The target is the transcription antitermination protein NusB from Chloroflexota.

Target sequence: MFRYWNRPVIQPTKTPIKKPPQRKVRLLALKVLYECDLTMHDWAFALESHAPKGKTSSKINALAREKIEGVLNQKTSLDEIIQSLAPTWPISQISAIDRNVLRMAIFELQQGSTIPIKVVINEAIEIAKDFGSENSGKFVNGVLGSLLDSSSEIITNLRHNKVLK

Starting binder sequence: MSYEELVREFDAAFEEAEGLLDDPNAPRGDMERSVRRLQRLHVALKAEFPRLKRAQKADPGSMTIMFQMLKIDHDILDAEEQIAGLQEKLA

Backbone model:
């Protein structure tokens, strides 16, 4: 069973290790990307329908919007990267969860944020394990591992284009 | 408890806890009851995700089950954060 579900049901007062806030952002973004990938629904409408209500969620919603827009604006180039790293499978044959987890992870890596590369990759693998098929975690790990092994040239080129724009 | 019933009950508990967290004069008894309510729902939410995962295996193409899994995972995180926040405020 998944490690996430083996966590203690009752945590001690003042939990010493907390989940990064970015998981909630990624889950909301994934939900919208997955829906728009499989339907003709508008992403902004989908985000509004799925987003948590209330003022305390506005930061999460804004961060998710940024990821959704970024992925969709660059979808073709992100898919070309995925296809080059996983040439055996056309993008249409990669599961919708796996391809959207990969799109989002590669987009995050190109942004050069303060979030370490290892954290972005580990979070992508964990989400794929939780929501994908039994092989999704291994597949996502393999693709993102290949991205790092192909030298940083792909990532450097993405970041170079981002800075100039 | 059905998925819909669980989510509806958690949404109500979430709104209650948000109000108590935002209220500098929130009564301690109300916060203590909210913690116990959230803890019970947290147990139910954590039990629901593997049930949905098993249902997903039986129907791998279901968007409905996928959305339910995503909602439940998000609610588990919200419950943990609210429980911790209320317990810190009670301390």
């Amino acid at each position: 069973m998944f490690r996430y579900w083996n966590r203690p049901v009752i945590q001690p007062t003042k939990t010493p290790i907390k989940k990064p806030p970015q998981r909630k952002v990624r889950l909301l973004a994934l939900k919208v990307l997955y829906e728009c990938d499989l339907t003709m629904h508008d992403w902004a409408f989908a985000l509004e329908s799925h987003a948590p209500k209330g003022k305390t969620s506005s930061k999460i919603n804004a961060l998710a919007r940024e990821k959704i827009e970024g992925v969709l604006n660059q979808k073709t180039s992100l898919d070309e990267i995925i296809q080059s790293l996983a040439p055996t499978w056309p993008i249409s044959q990669i599961s919708a969860i796996d391809r959207n987890v990969l799109r989002m992870a590669i987009f995050e890596l190109q942004q050069g944020s303060t979030i370490p590369i290892k954290v972005v990759i580990n979070e992508a693998i964990e989400i794929a394990k939780d929501f994908g098929s039994e092989n999704s975690g291994k597949f996502v790990n393999g693709v993102l591992g290949s991205l790092l092994d192909s030298s940083s040239e792909i990532i450097t080129n993405l970041r170079h284009n981002k800075v100039l724009k | 408890m059905s998925y819909e019933e669980l989510v509806r009950e958690f949404d109500a508990a979430f709104e209650e806890a948000e109000g108590l967290l935002d209220d500098p004069n929130a009564p301690r008894g109300d916060m203590e009851r909210s913690v116990r309510r959230l803890q019970r729902l947290h147990v139910a939410l954590k039990a629901e995700f593997p049930r949905l995962k098993r249902a997903q295996k039986a129907d791998p193409g279901s968007m409905t089950i996928m959305f339910q899994m995503l909602k439940i995972d998000h609610d588990i995180l919200d419950a943990e954060e609210q429980i911790a926040g209320l317990q810190e405020k009670l301390a």

All structures and binding changes here are computed predictions, not measurements.

The first mutant is L70A; predicted target binding is greatly diminished relative to the starting design, our initial reference. Leu70, on the binder's third helix, packs against the target's Lys31 and Phe131. With alanine there, the binder has no reliable modelled placement. Shortening the side chain probably removes hydrophobic packing that anchors the helix.

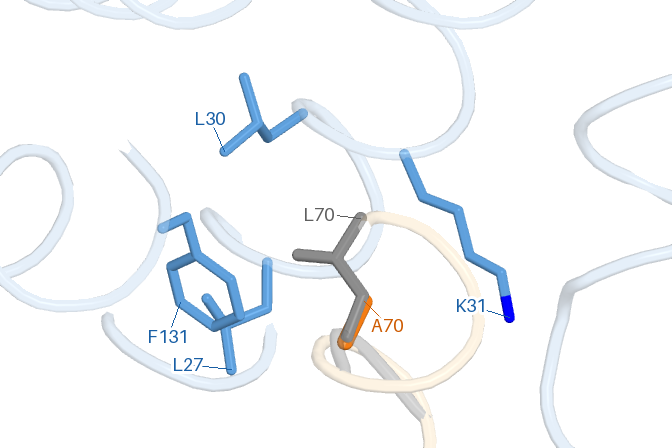
L70A on the reference pose near target Leu27, Lys31 and Phe131, with the old side chain gray, the new one orange and target residues blue. Only one of the repeated predictions is pictured each time, with dashes for its possible hydrogen bonds; the description keeps to bonds found in a majority of the models.

The M63G variant's predicted affinity for the target decreases sharply. Met63, also on the third helix, lies against the target's Tyr34, Glu35, Leu38 and Thr39, whereas glycine only grazes Tyr34. The substitution likely leaves this patch uncovered, and glycine's flexibility may also weaken the helix.

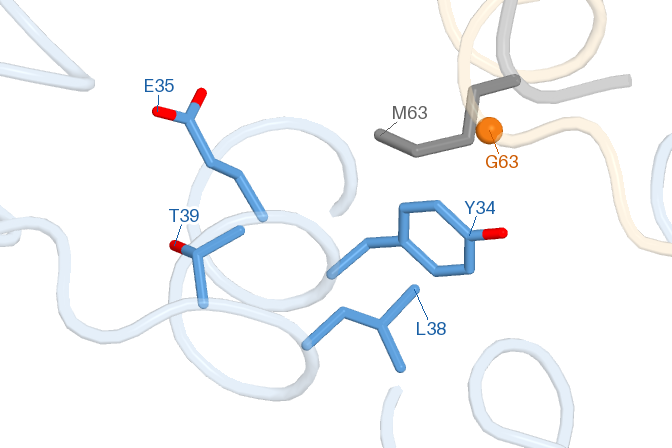
M63G with target Tyr34, Glu35, Leu38 and Thr39.

For K46I with F49V, both on the second helix, the predicted binding outlook is strongly negative. Binder Lys46 only brushes the target's Tyr4, but Phe49 rests against its Trp5, Asp130 and Phe131. The mutant's position on the target is too uncertain to read new contacts. Losing the aromatic ring is the likelier cause, though the paired substitutions cannot be separated.

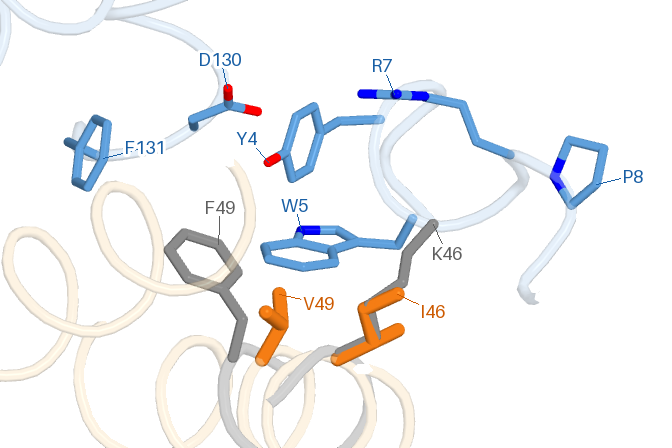
F49V and K46I on the reference pose, near target Tyr4, Trp5, Asp130 and Phe131.

The next mutant combines V43A and F67M; modelled target binding is enhanced. Position 43, on the second helix, makes no lasting contact with either side chain. On the third helix, Met67 keeps phenylalanine's packing against the target's Lys31, Tyr34 and Glu35 and also reaches His50. A flexible chain may fit here better than a rigid ring, although Ala43 could contribute indirectly. This mutant becomes the reference.

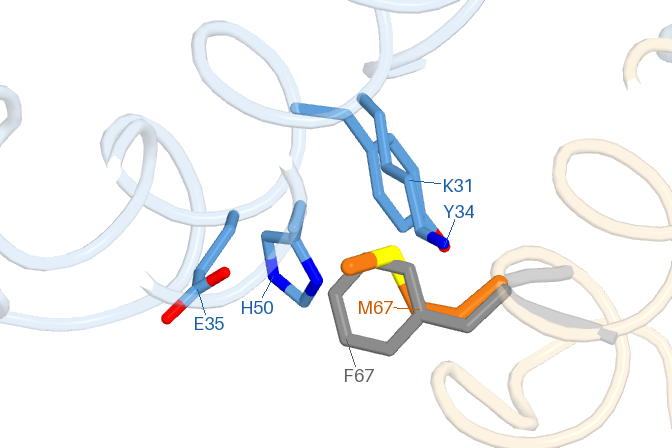
F67M with target Lys31, Tyr34, Glu35 and His50.

The D78V variant's computed affinity decreases. Asp78, on the third helix, forms a salt bridge with the target's Lys24, which valine hardly reaches. The binder's Phe14 gains packing against target Pro52 and Lys53, and its Glu18 a hydrogen bond to the backbone of target Thr56, but these apparently do not make up for the lost charge pair.

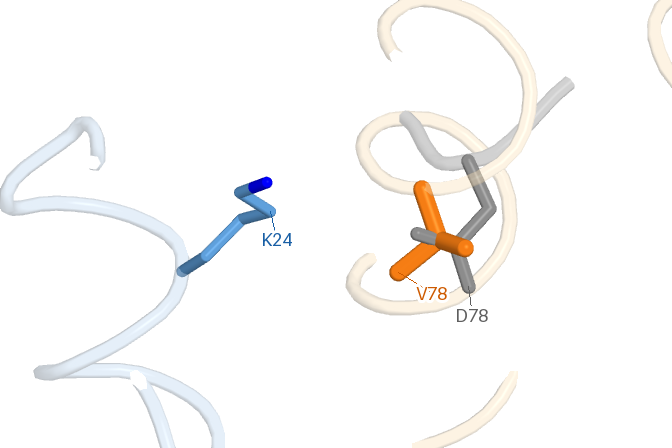
D78V with target Lys24.

With F49Y and K71T, the predicted binding outlook is negative. Binder Phe49 packs against the target's Asp130 and Phe131; tyrosine instead leans on Trp5 and hydrogen-bonds to the Asp130 backbone. On the third helix, Thr71 hydrogen-bonds to target Lys31, which Lys71 scarcely contacted. The new polar contacts may be a poor trade for packing on Phe131, but either substitution could be responsible.

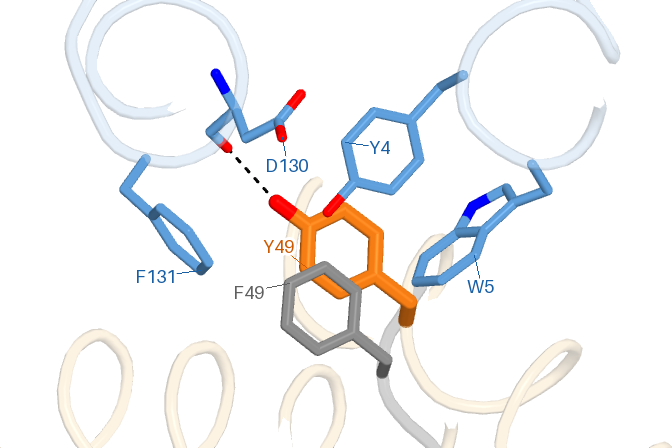
F49Y with target Tyr4, Trp5, Asp130 and Phe131.

In mutant H74E, predicted target binding is enhanced. His74, on the third helix, rests against the target's Lys24, while glutamate forms a salt bridge with its Lys31. A negative charge plausibly suits this lysine-rich surface. The binder's Asp11 and Phe14 also engage target Lys53, the former through a salt bridge, although Met67 loses its contact with target Glu35. H74E joins the reference.

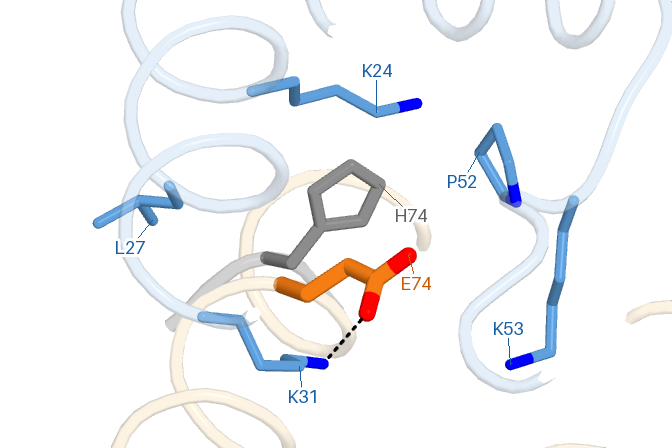
H74E with target Lys24, Leu27, Lys31, Pro52 and Lys53.

The L70N variant's expected affinity decreases steeply. Like leucine, asparagine lies against the target's Lys31 and Phe131; it also touches Leu27 and hydrogen-bonds to Lys31 and the Leu27 backbone. Those bonds probably fail to repay the cost of taking a polar amide out of water and into a greasy site. Elsewhere, the salt bridge between binder Lys57 and target Glu134 disappears. Extra contacts need not mean a better interface.

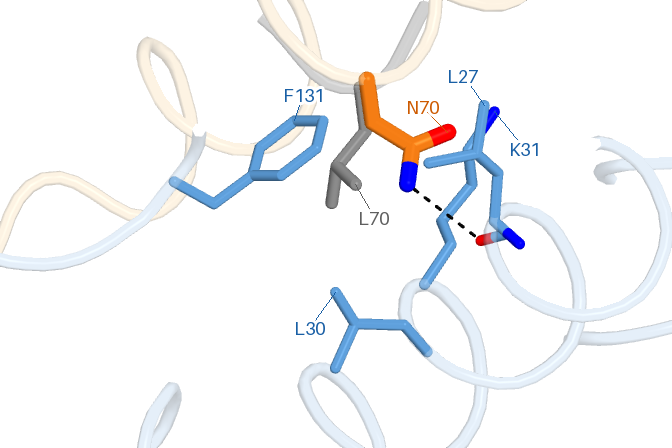
L70N with target Leu27, Leu30, Lys31 and Phe131.

For Q56F with E81N, the predicted binding outlook is neutral. On the second helix, Gln56 gives up its hydrogen bond to the backbone of target Phe131 for a glancing phenylalanine contact. On the third, Asn81 lacks Glu81's salt bridge to target Lys24. Binder Asp78 gains a bridge to target Lys53, but the Lys57 bridge is lost, so the contacts do not readily explain the unchanged result. The reference stays.

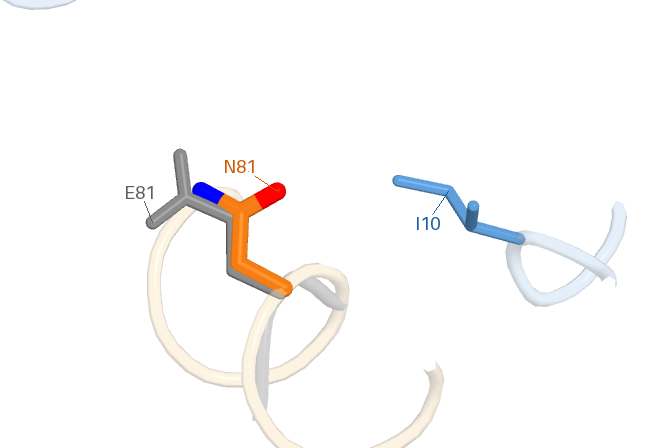
E81N near target Ile10, with the earlier binder laid onto the new pose.

The next mutant carries M66Q and L70F; computed target binding is preserved. On the third helix, Gln66 retains methionine's packing against the target's Tyr34 and Ile97, but trades packing on Phe131 for a hydrogen bond to its backbone. Phe70 keeps leucine's partners and extends to target Leu30, Tyr34 and Ile97, while binder Asp73 loses contact with target Leu27. The substitutions could each be neutral or could cancel out. Neither is adopted here.

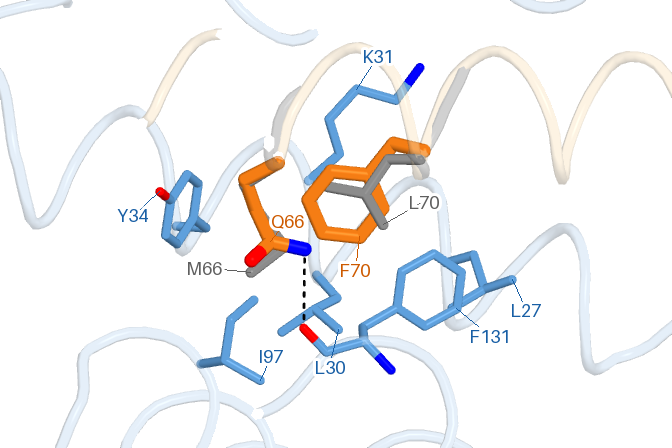
L70F and M66Q with target Leu30, Lys31, Tyr34, Ile97 and Phe131.

The predicted affinity of the K53H, M69V variant decreases greatly. The binder's Lys53, on the second helix, hydrogen-bonds to the backbone of target Lys129, Asp130 and Gly132. Histidine keeps only the Asp130 bond and touches target Met1. On the third helix, Val69 still contacts target Phe131, as methionine did. Lysine's reach and charge may be what is missed, but valine is also smaller than methionine and less suited to a helix.

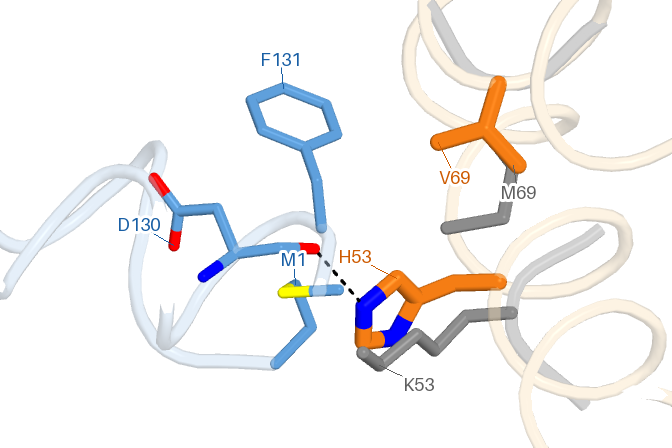
K53H and M69V near target Met1, Asp130 and Phe131, with the earlier binder laid onto the new pose.

For M66Q with D73M, the predicted binding outlook is positive. Gln66 again lies against the target's Tyr34 and Ile97 and bonds to the Phe131 backbone. Further along the third helix, Met73 gives up aspartate's salt bridge to target Arg23 but keeps contact with Leu27 and Phe131, and binder Glu74 now touches Leu27 too. Methionine plausibly suits these hydrophobic neighbors, and it removes a charge that sat near the like-charged target Asp130 in the starting design. The contribution of each is uncertain, and both enter the reference.

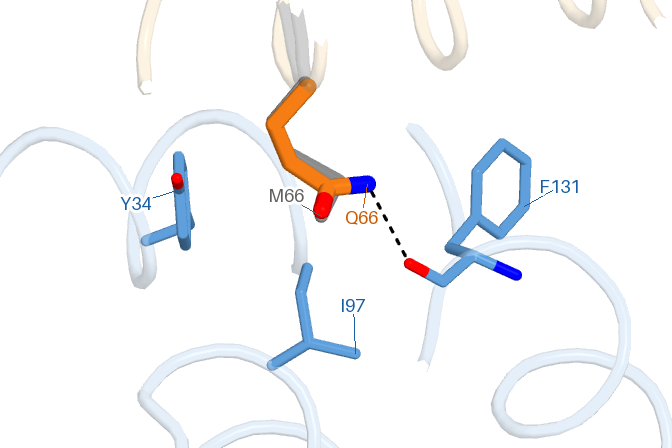
M66Q with target Tyr34, Ile97 and Phe131.

In the mutant combining K53R and M67W, modelled target binding is greatly diminished. Binder Arg53 keeps the bonds to the backbone of target Lys129 and Gly132 but misses Asp130. Trp67 stays against target Tyr34 and exchanges methionine's Lys31 contact for Glu35, which binder Met63 no longer touches. Either bulkier side chain could disturb a close fit; keeping the positive charge at 53 is not enough to protect this pair.

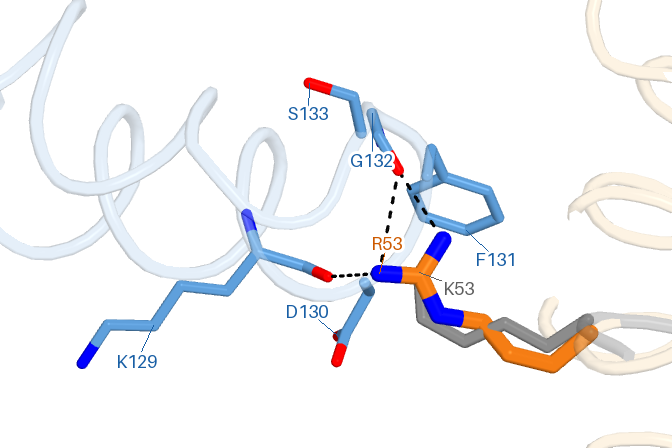
K53R with target Lys129, Asp130, Phe131 and Gly132.

The E18R variant's predicted affinity is maintained. Glu18, on the first helix, only skims the target's Gly54 and Lys55. Arginine hydrogen-bonds to the Gly54 backbone and lies along Lys55, but the binder's Asp11 loses its salt bridge to target Lys53, and Phe14 loses its packing on that loop. Gains and losses seem to balance, and the reference is unchanged.

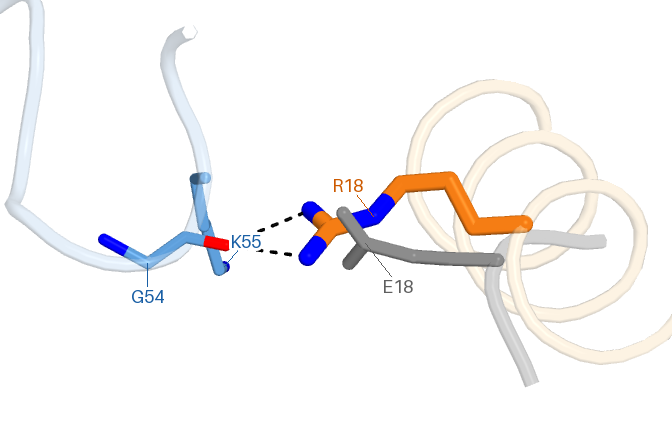
E18R with target Gly54 and Lys55.

With L70R and E81D, the predicted binding outlook is strongly negative. No dependable arrangement of the complex emerges to replace the one in which Leu70 meets target Lys31 and Phe131 and Glu81 pairs with target Lys24. Arginine would put a positive charge into a hydrophobic site beside a lysine. It is the likelier culprit, since the earlier mutant lacking the Glu81 bridge held its ground.

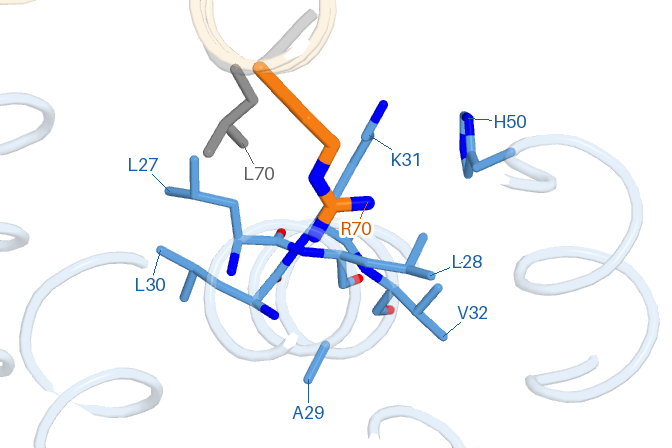
L70R on the reference pose, near target Leu27, Leu30, Lys31 and His50.

In mutant L70F, computed target binding is preserved. The ring again adds target Leu30, Tyr34 and Ile97 to leucine's Lys31 and Phe131 contacts, while binder Glu74 loses its contact with target Leu27. The site appears to accept either large hydrophobe, and Leu70 stays. This also suggests that M66Q was near neutral when paired with L70F, pointing to D73M for the later gain, though neither M66Q nor D73M is tested alone.

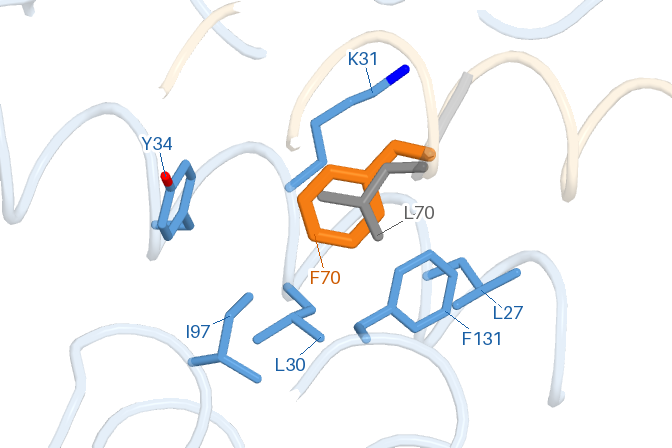
L70F with target Leu27, Leu30, Lys31, Tyr34, Ile97 and Phe131.

The best design carries V43A, M66Q, F67M, D73M and H74E. Its interface is modelled with confidence, and it is predicted to bind far better than the starting design.

Final binder sequence: MSYEELVREFDAAFEEAEGLLDDPNAPRGDMERSVRRLQRLHAALKAEFPRLKRAQKADPGSMTIQMQMLKIMEDILDAEEQIAGLQEKLA

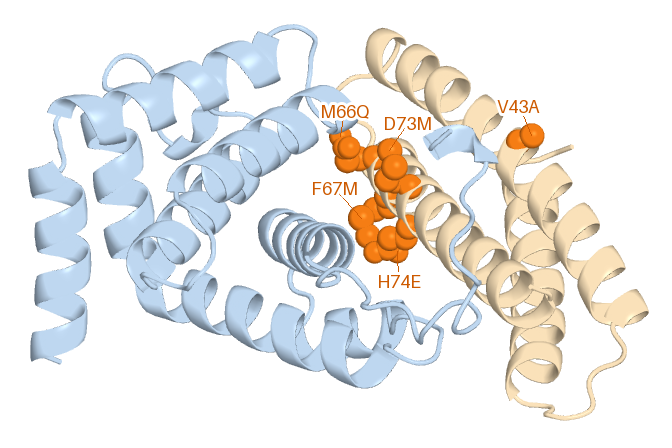
The final complex, with the target pale blue, the binder pale orange and the side chains that differ from the start as orange spheres.

For this target, the predictions favor a third helix that covers Leu27, Lys31, Tyr34 and Phe131 of NusB with mostly hydrophobic side chains. Binder position 70 calls for leucine or phenylalanine, and position 63 for a substantial side chain such as methionine. Methionine at 67 and 73 and glutamine at 66 are also favored, with the caution that each arrived as part of a pair. Beside this patch, the predictions favor acids facing target lysines: Glu74 toward Lys31 and Asp78 toward Lys24.

On the binder's second helix, they favor keeping Phe49 against target Phe131 and Lys53 on the backbone from target Lys129 to Gly132, again on evidence from paired substitutions. Binder positions 18, 56 and 81 appear more tolerant. The changes to avoid are a small, polar or charged residue at 70, glycine at 63, loss of the acid at 78, and probably any trade of hydrophobic packing on target Phe131 for hydrogen bonds at 49.